Mutation notes on a minibinder for a Parabacteroides DUF6078 family protein

A tyrosine on a strand near the target's C-terminus was the landmark of this site, offering its backbone for strand pairing and its ring for side chains to rest against. The target was a DUF6078 family protein from Parabacteroides, possibly a single domain of it, and the binder was a 65-residue minibinder. All structures and binding effects described here were computed with a model, and none was measured.

Target sequence: MLGKNESVQVPSRFALCYKSDCRRAGECLRYQVAECVSGERFVVCVVNPLSISSDEGCGQFKACHVLKYAYGMTGVWDRLPYRTVKDVRYCMLSHFGKTHFYRLMRKQRCFRPEDQVYVEGVFRKFGIANELVFDSYQLDYEW

Starting binder sequence: GRNVVFDRRFPGLPGPPVVRIPGRVLDSDAGAPTFELTVPPDLTPAQRRALRRVARELGFTVRDA

Folding the sequences together gives this model.
């Protein structure tokens, strides 16, 4: 499971922006998180201020979109018939691949929104849509 | 509905940067589950506004504790 520290940490490769006169600063995730990161890190990645030609032409803008990520599916299997478990897992293995699938099950990787849509579709196909509840969720920005 | 937990990040706002938010799975006639979030009573006003905005954007129901 991703720890709480990982959910608060701005990824180390996420470029920050300190251009306070940008007209989109209030909407830009890079600017909005820059001050909270700068007090905690000795070295940070930043958008090159010399490469920005205009607010409308900045190709580095990042919207402050919040997404729902999901972690783990350990509790759902015990509620399902064995044959249904096999069928669902077969679909997921085929879709995600073996390595990715087991990382998802071990909470070493999250289910992104599109991954959740796929899994929900599989559960719906087998008539068990209301049984799908992931182990936990995280509301975080789209880095 | 089943109880679940959401971790919500509040960078750059007063208060703790990550807050655990209780949630509950709601059944939906459309077949896909939806969620009800319980607003923790100890959020700052800024955190509370941010949470309610995100819940609206994601289509979650919100209940005060």
């Amino acid at each position: 499971m991703l720890g709480k520290n990982e959910s608060v940490q701005v990824p180390s490769r996420f470029a920050l922006c300190y251009k306070s006169d940008c007209r989109r600063a209030g909407e830009c995730l890079r600017y909005q998180v820059a001050e909270c990161v700068s007090g905690e890190r000795f070295v940070v990645c930043v958008v090159n201020p010399l490469s920005i030609s205009s607010d409308e032409g900045c190709g580095q803008f990042k919207a402050c979109h919040v997404l729902k990520y999901a972690y783990g599916m350990t509790g759902v299997w015990d509620r399902l018939p064995y044959r249904t478990v096999k069928d669902v897992r077969y679909c997921m293995l085929s879709h995600f691949g073996k390595t990715h699938f087991y990382r998802l099950m071990r909470k070493q990787r999250c289910f992104r929104p599109e991954d959740q849509v796929y899994v929900e579709g599989v559960f719906r196909k087998f008539g068990i849509a209301n049984e799908l509840v992931f182990d936990s969720y995280q509301l975080d920005y789209e880095w | 509905g089943r109880n679940v937990v959401f971790d919500r990040r509040f960078p750059g706002l007063p208060g703790p940067p990550v807050v655990r938010i209780p949630g509950r799975v709601l059944d939906s006639d459309a077949g896909a589950p939806t969620f009800e979030l319980t607003v923790p009573p100890d959020l700052t006003p800024a955190q509370r506004r941010a949470l309610r905005r995100v819940a609206r954007e994601l289509g979650f129901t919100v209940r005060d504790a």

In the starting model, the binder's first strand paired with the target through backbone hydrogen bonds, from binder V5 to that tyrosine, Y137, and from binder D7 to target Y137 and L139. Binder V4, F6 and F35 gathered around Y137, while binder V54 and F60 lay against target V66 and K68, respectively. Each variant was compared with the baseline, the best design up to that point, and all mutations were in the binder.

Variant 1. F6L was predicted to destabilize the complex severely. In the binder's first strand, the phenylalanine had rested against target Y137 and L139. With leucine, the model could not place the binder reliably, so there were no new contacts to interpret. Leucine is also hydrophobic, which suggested that the size or flat face of the ring mattered here.

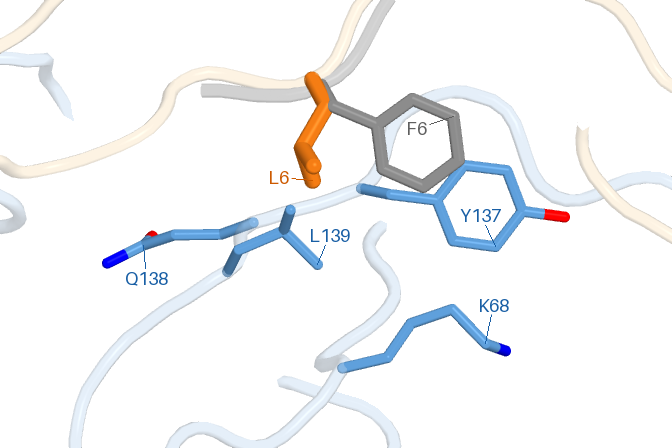
F6L near target K68, Y137, Q138 and L139, with the variant laid onto the earlier pose and the old side chain in gray, the new one in orange and target residues in blue. Here and below, any dashes link polar atoms that lie close in one sampled model; the text counts only contacts that most of the models share.

Variant 2. For F6V, the predicted effect was strongly negative. The ring that had spanned target Y137 and L139 gave way to a short, branched side chain, and the binding mode was uncertain. Valine generally suits strands, but that preference probably could not make up for the lost nonpolar surface.

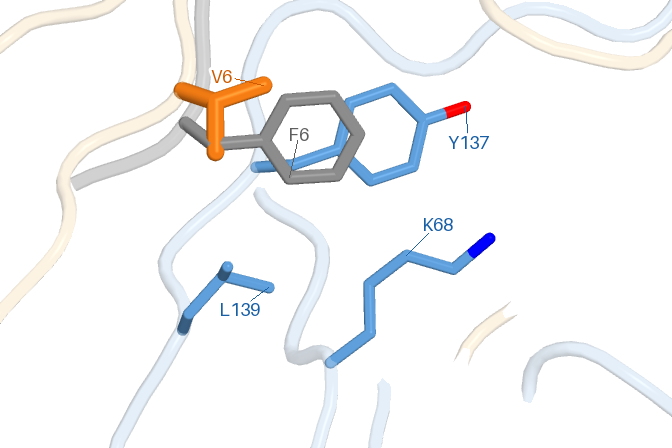
F6V shown with target K68, Y137 and L139.

Variant 3. P17Y had a negative predicted effect. This proline sat in a binder loop without any persistent contact with the target, and the tyrosine variant yielded no trustworthy placement. The contacts did not explain the result. Proline restricts the backbone, so it may have helped to hold the loop in shape.

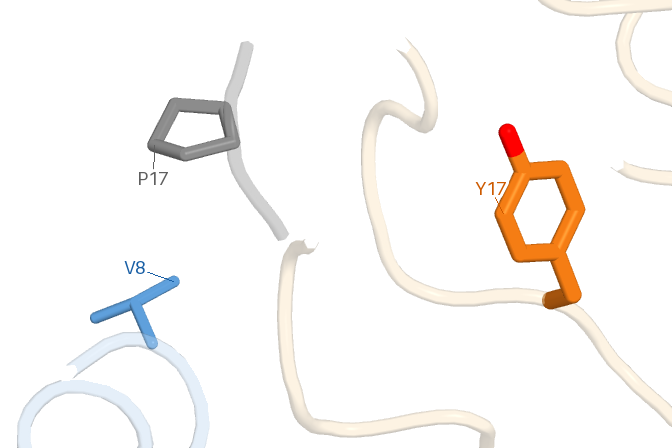
P17Y near target V8, with the variant laid onto the earlier pose.

Variant 4. F6R was predicted to destabilize the complex by a wide margin. It put a flexible, charged side chain where the ring had met target Y137 and L139, and again the model settled on no dependable arrangement. Since leucine, valine and arginine all fared badly, the simplest inference was that this spot needed a broad aromatic surface. The starting design remained the baseline.

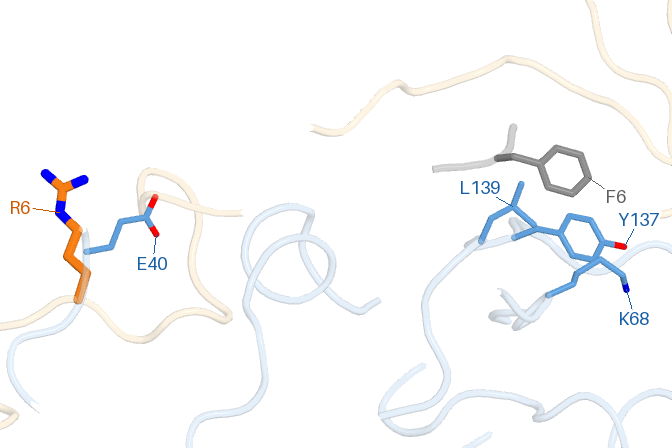
F6R near target E40, K68, Y137 and L139, with the variant laid onto the earlier pose.

Variant 5. A50E was predicted to stabilize the complex greatly. The alanine, in the binder's helix, had made no lasting contact, whereas the longer glutamate formed a hydrogen bond with target Y141. A carboxylate is a good acceptor for a tyrosine hydroxyl. Further hydrogen bonds appeared from binder R8 to target Y141, binder R53 to the backbone of target C64, and binder E57 to target H65, so the glutamate may have helped seat the whole helix. This variant became the baseline.

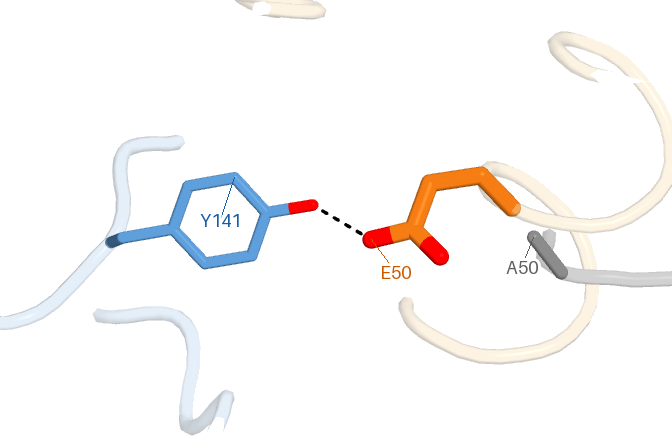
A50E shown with target Y141.

Variant 6. The predicted effect of A32S was sharply negative. In a binder loop, the alanine had nestled against target E120, but serine only grazed target E120 and R124. Binder P33 lost its contact with target N130 and binder D7 lost its contact with target Q138, although binder F35 regained one with target K68. Even a small polar addition seemed to unsettle the fit of this loop.

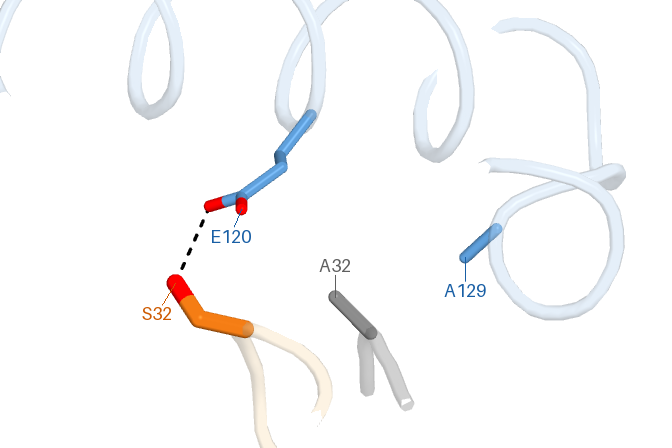
A32S shown with target E120 and A129.

Variant 7. With A32E, the complex was predicted to be much less stable. The alanine's contact with target E120 disappeared, the glutamate found no regular partner, and the binder moved on the target. Binder D7, R8 and P33 lost their respective contacts with target Q138, Y141 and N130, while binder F35 met target K68 and binder L58 met target V66. Repulsion from E120 may have contributed, though the serine result showed that charge was not needed to upset this position.

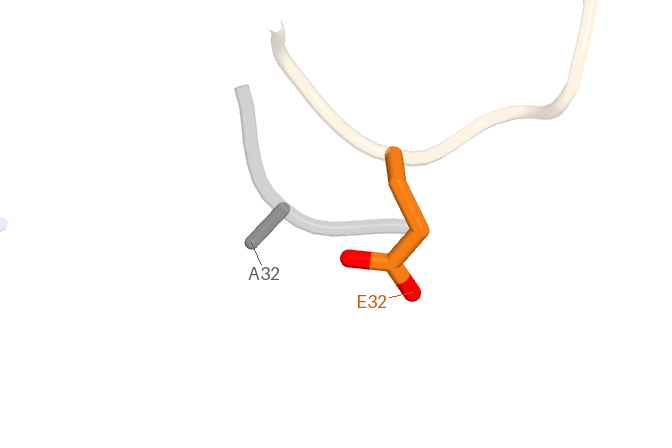
A32E, with the old binder laid onto the new pose and no target residue close enough to be drawn.

Variant 8. R53N gave a large negative predicted effect. From the binder's helix, arginine had hydrogen-bonded to the backbone of target C64, and asparagine, probably too short to reach, made no consistent contact. The backbone bond from binder R9 to target L139 was also lost, as were the contacts of binder R8 with target Y141 and binder D7 with target Q138. Binder P17 and F35 picked up target E6 and K68, respectively. The pattern suggested that anchoring the helix also supported the strand pairing.

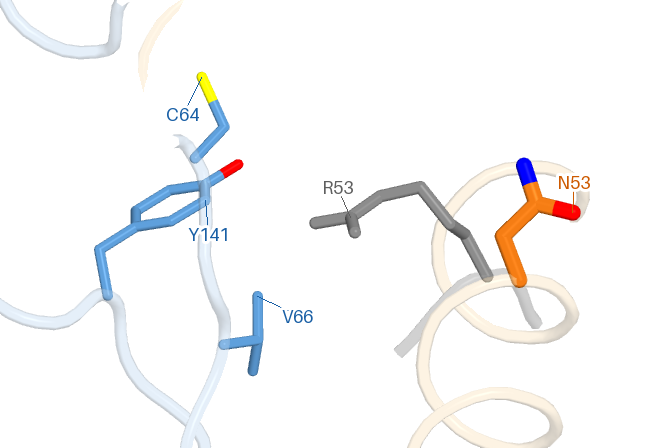
R53N shown with target C64, V66 and Y141.

Variant 9. A32R was predicted to destabilize the complex heavily. The alanine's simple contact with target E120 became a salt bridge, and binder F35 and L58 reached target K68 and V66, yet binder P33 again left target N130. Serine, glutamate and arginine had all cost that contact, whatever their charge. The loop probably needed a small nonpolar residue to lie close to the target. The baseline still carried only A50E.

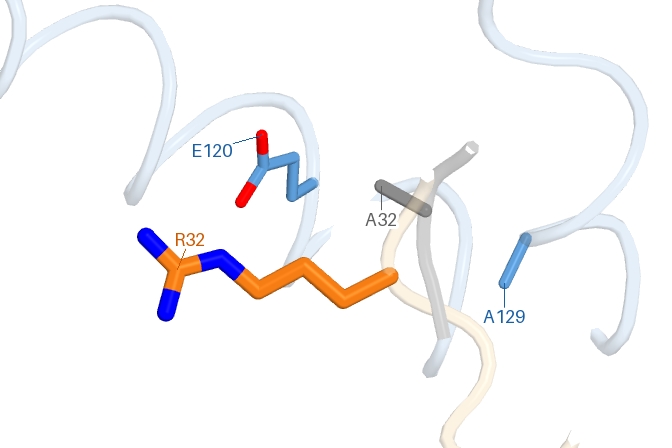
A32R shown with target E120 and A129.

Variant 10. D7T and R8M together had a positive predicted effect. Both lay in the binder's first strand. Threonine kept the backbone bonds to target Y137 and L139 but dropped the aspartate's contact with target Q138. Methionine stayed against target L139 and gave up the arginine's hydrogen bond to target Y141. Threonine favors strands and methionine suits a leucine neighbor, so either could have helped, and this variant could not separate them. Both mutations joined the baseline.

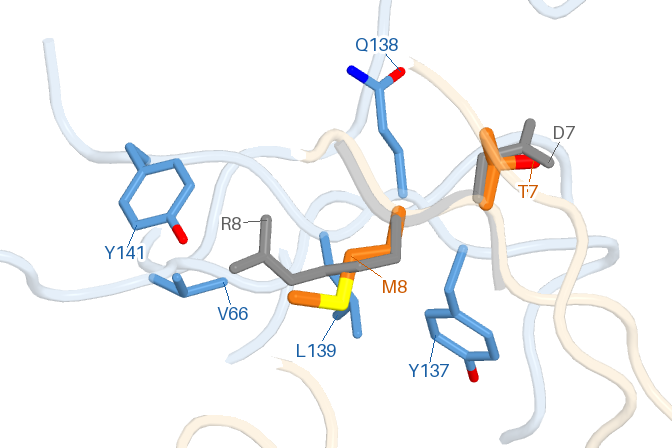
D7T and R8M shown with target V66, Y137, Q138, L139 and Y141.

Variant 11. G12F was predicted to stabilize the complex. The glycine, in the loop after the binder's first strand, had only brushed target C36. Phenylalanine reached target L29, Q32, V33 and Y141, apparently covering a largely nonpolar patch that glycine had left open. Binder R9 also gained contact with target Q138, and the backbone of binder A30 formed a hydrogen bond with target R124. G12F was carried forward.

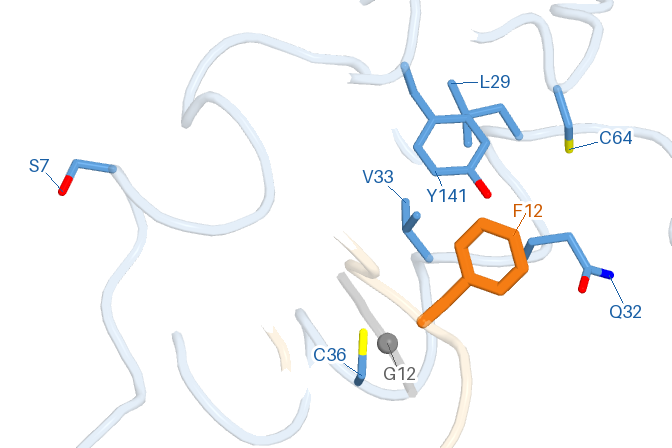
G12F shown with target L29, Q32, V33, C36 and Y141.

Variant 12. For the pair M8D and G31P, the predicted effect was strongly negative. Aspartate still touched target L139, but set a charge beside a nonpolar side chain. In the binder loop, glycine had skimmed target E120, R124, A129 and N130, and proline made a backbone hydrogen bond to R124. Binder E57 bonded to target H65 and V66, and binder L58 met V66. However, binder R9 lost its backbone bond to target L139, binder F12 left target L29, and binder R2 left target R79. Either the new charge or the stiffer loop could have been responsible.

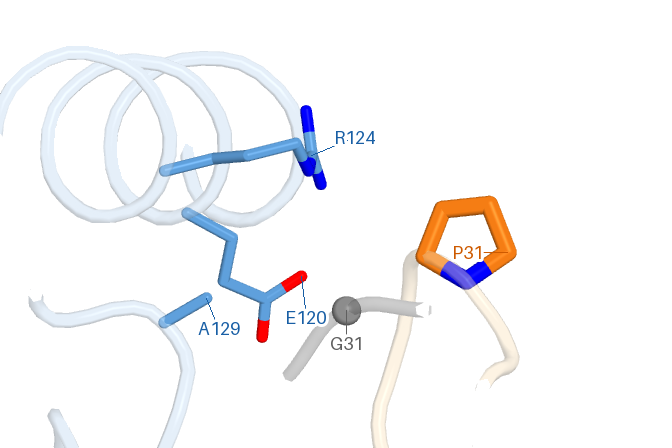
G31P shown with target E120, R124 and A129.

Variant 13. F12Y left the predicted stability essentially unchanged. Tyrosine lay against the same target residues as phenylalanine: L29, Q32, V33 and Y141. The ring appeared to do the work, with the hydroxyl tolerated but adding no evident bond. The baseline kept F12.

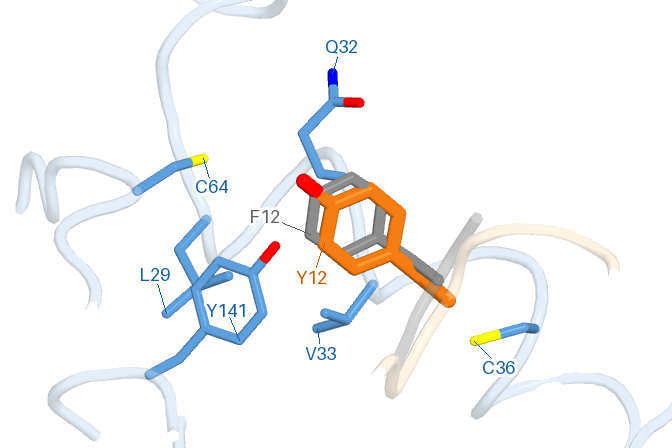
F12Y shown with target L29, Q32, V33 and Y141.

Variant 14. The combined predicted effect of V4I and T7D was neutral. In the binder's first strand, isoleucine kept the valine's contact with target Y137 and extended to target V133. Aspartate made the same backbone bonds to target Y137 and L139 as threonine, consistent with a position that acted mainly through its main chain. Neither mutation was kept.

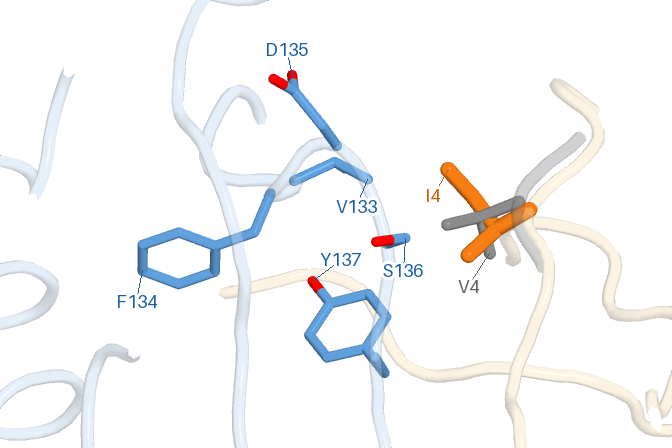
V4I shown with target V133, D135 and Y137.

Variant 15. F12D with G31A was predicted to destabilize the complex substantially. Aspartate touched target V33 and C36, losing the ring's contacts with target L29, Q32 and Y141. Alanine, like glycine, made only glancing contact near target E120, R124 and A129. Binder A30 lost its bond to target R124, binder P33 left target N130, and binder R9 left target Q138. A charge on the nonpolar patch was a plausible cause, but so was losing the flexible glycine, and neither mutation was tested alone.

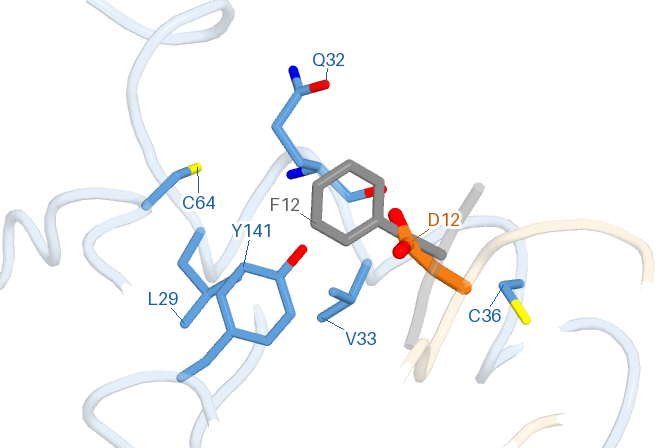
F12D shown with target L29, Q32, V33, C36 and Y141.

Variant 16. V4I alone had no appreciable predicted effect. Isoleucine retained the valine's contact with target Y137 and this time added target D135, so its extra carbon seemed to have no fixed partner. The result implied that T7D had also been roughly neutral in variant 14, making R8M the likelier, though unproven, source of the gain in variant 10. V4 was retained.

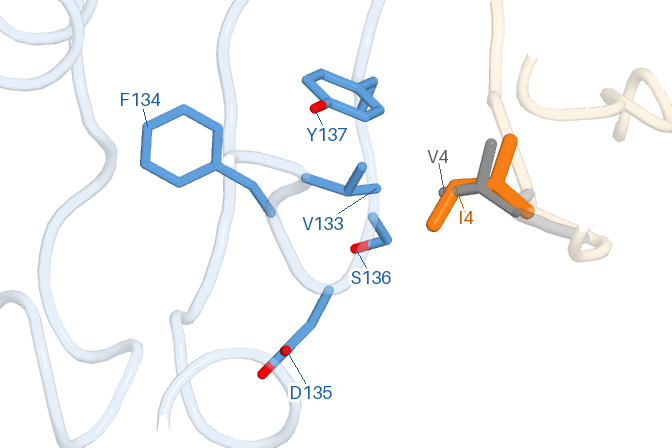
V4I shown with target V133, D135 and Y137.

Variant 17. With L58M, the complex was predicted to be about as stable as the baseline. In the binder's helix, leucine had only lightly met target V66, K68 and L139. Methionine made fuller contact with these and with target L67, and binder P17 touched target E6. The added contacts brought no evident benefit, perhaps because ordering a flexible methionine has its own cost. The mutation was not kept.

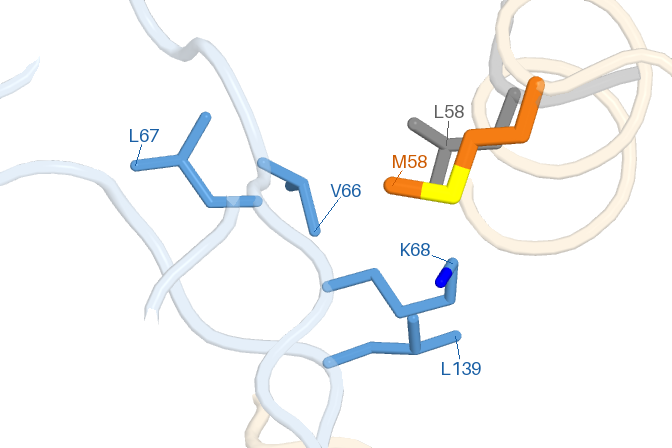
L58M shown with target V66, L67, K68 and L139.

The best design overall was variant 11, which carried D7T, R8M, G12F and A50E. It was predicted to form a far more stable complex than the starting design, and its interface was modelled with confidence.

Final binder sequence: GRNVVFTMRFPFLPGPPVVRIPGRVLDSDAGAPTFELTVPPDLTPAQRRELRRVARELGFTVRDA

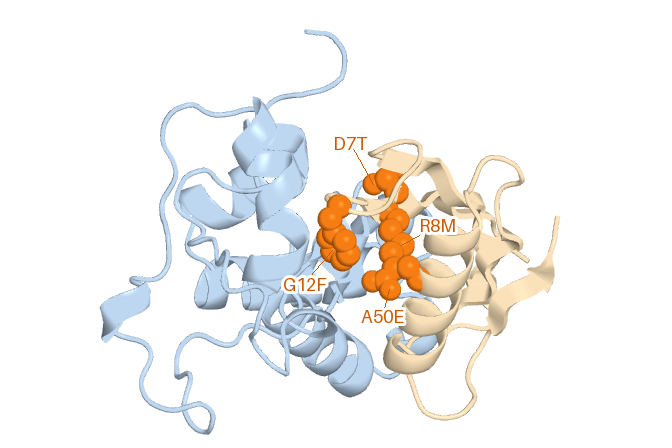
The whole final complex, with the target in pale blue, the binder in pale orange and the side chains that differ from the start as orange spheres.

The predictions favored a binder strand paired with target Y137 and L139 through the backbones of binder positions 5, 7 and 9, with binder R9 also forming a salt bridge to target D140. On that strand they favored phenylalanine at position 6 and, less certainly, methionine at position 8, while valine or isoleucine served at position 4 and threonine or aspartate at position 7. The patch around target L29, V33 and Y141 called for an aromatic ring at binder position 12. The binder's helix did best with long polar side chains, E50 reaching target Y141 and R53 reaching the backbone of target C64.

The predictions argued against replacing binder F6 with an aliphatic or charged residue, shortening R53, or exchanging P17 for tyrosine. Near target E120 they favored keeping binder A32, since larger or polar replacements fared badly even when a salt bridge formed. Aspartate at binder position 8 or 12 and replacement of G31 also looked risky, although these were only tested in pairs.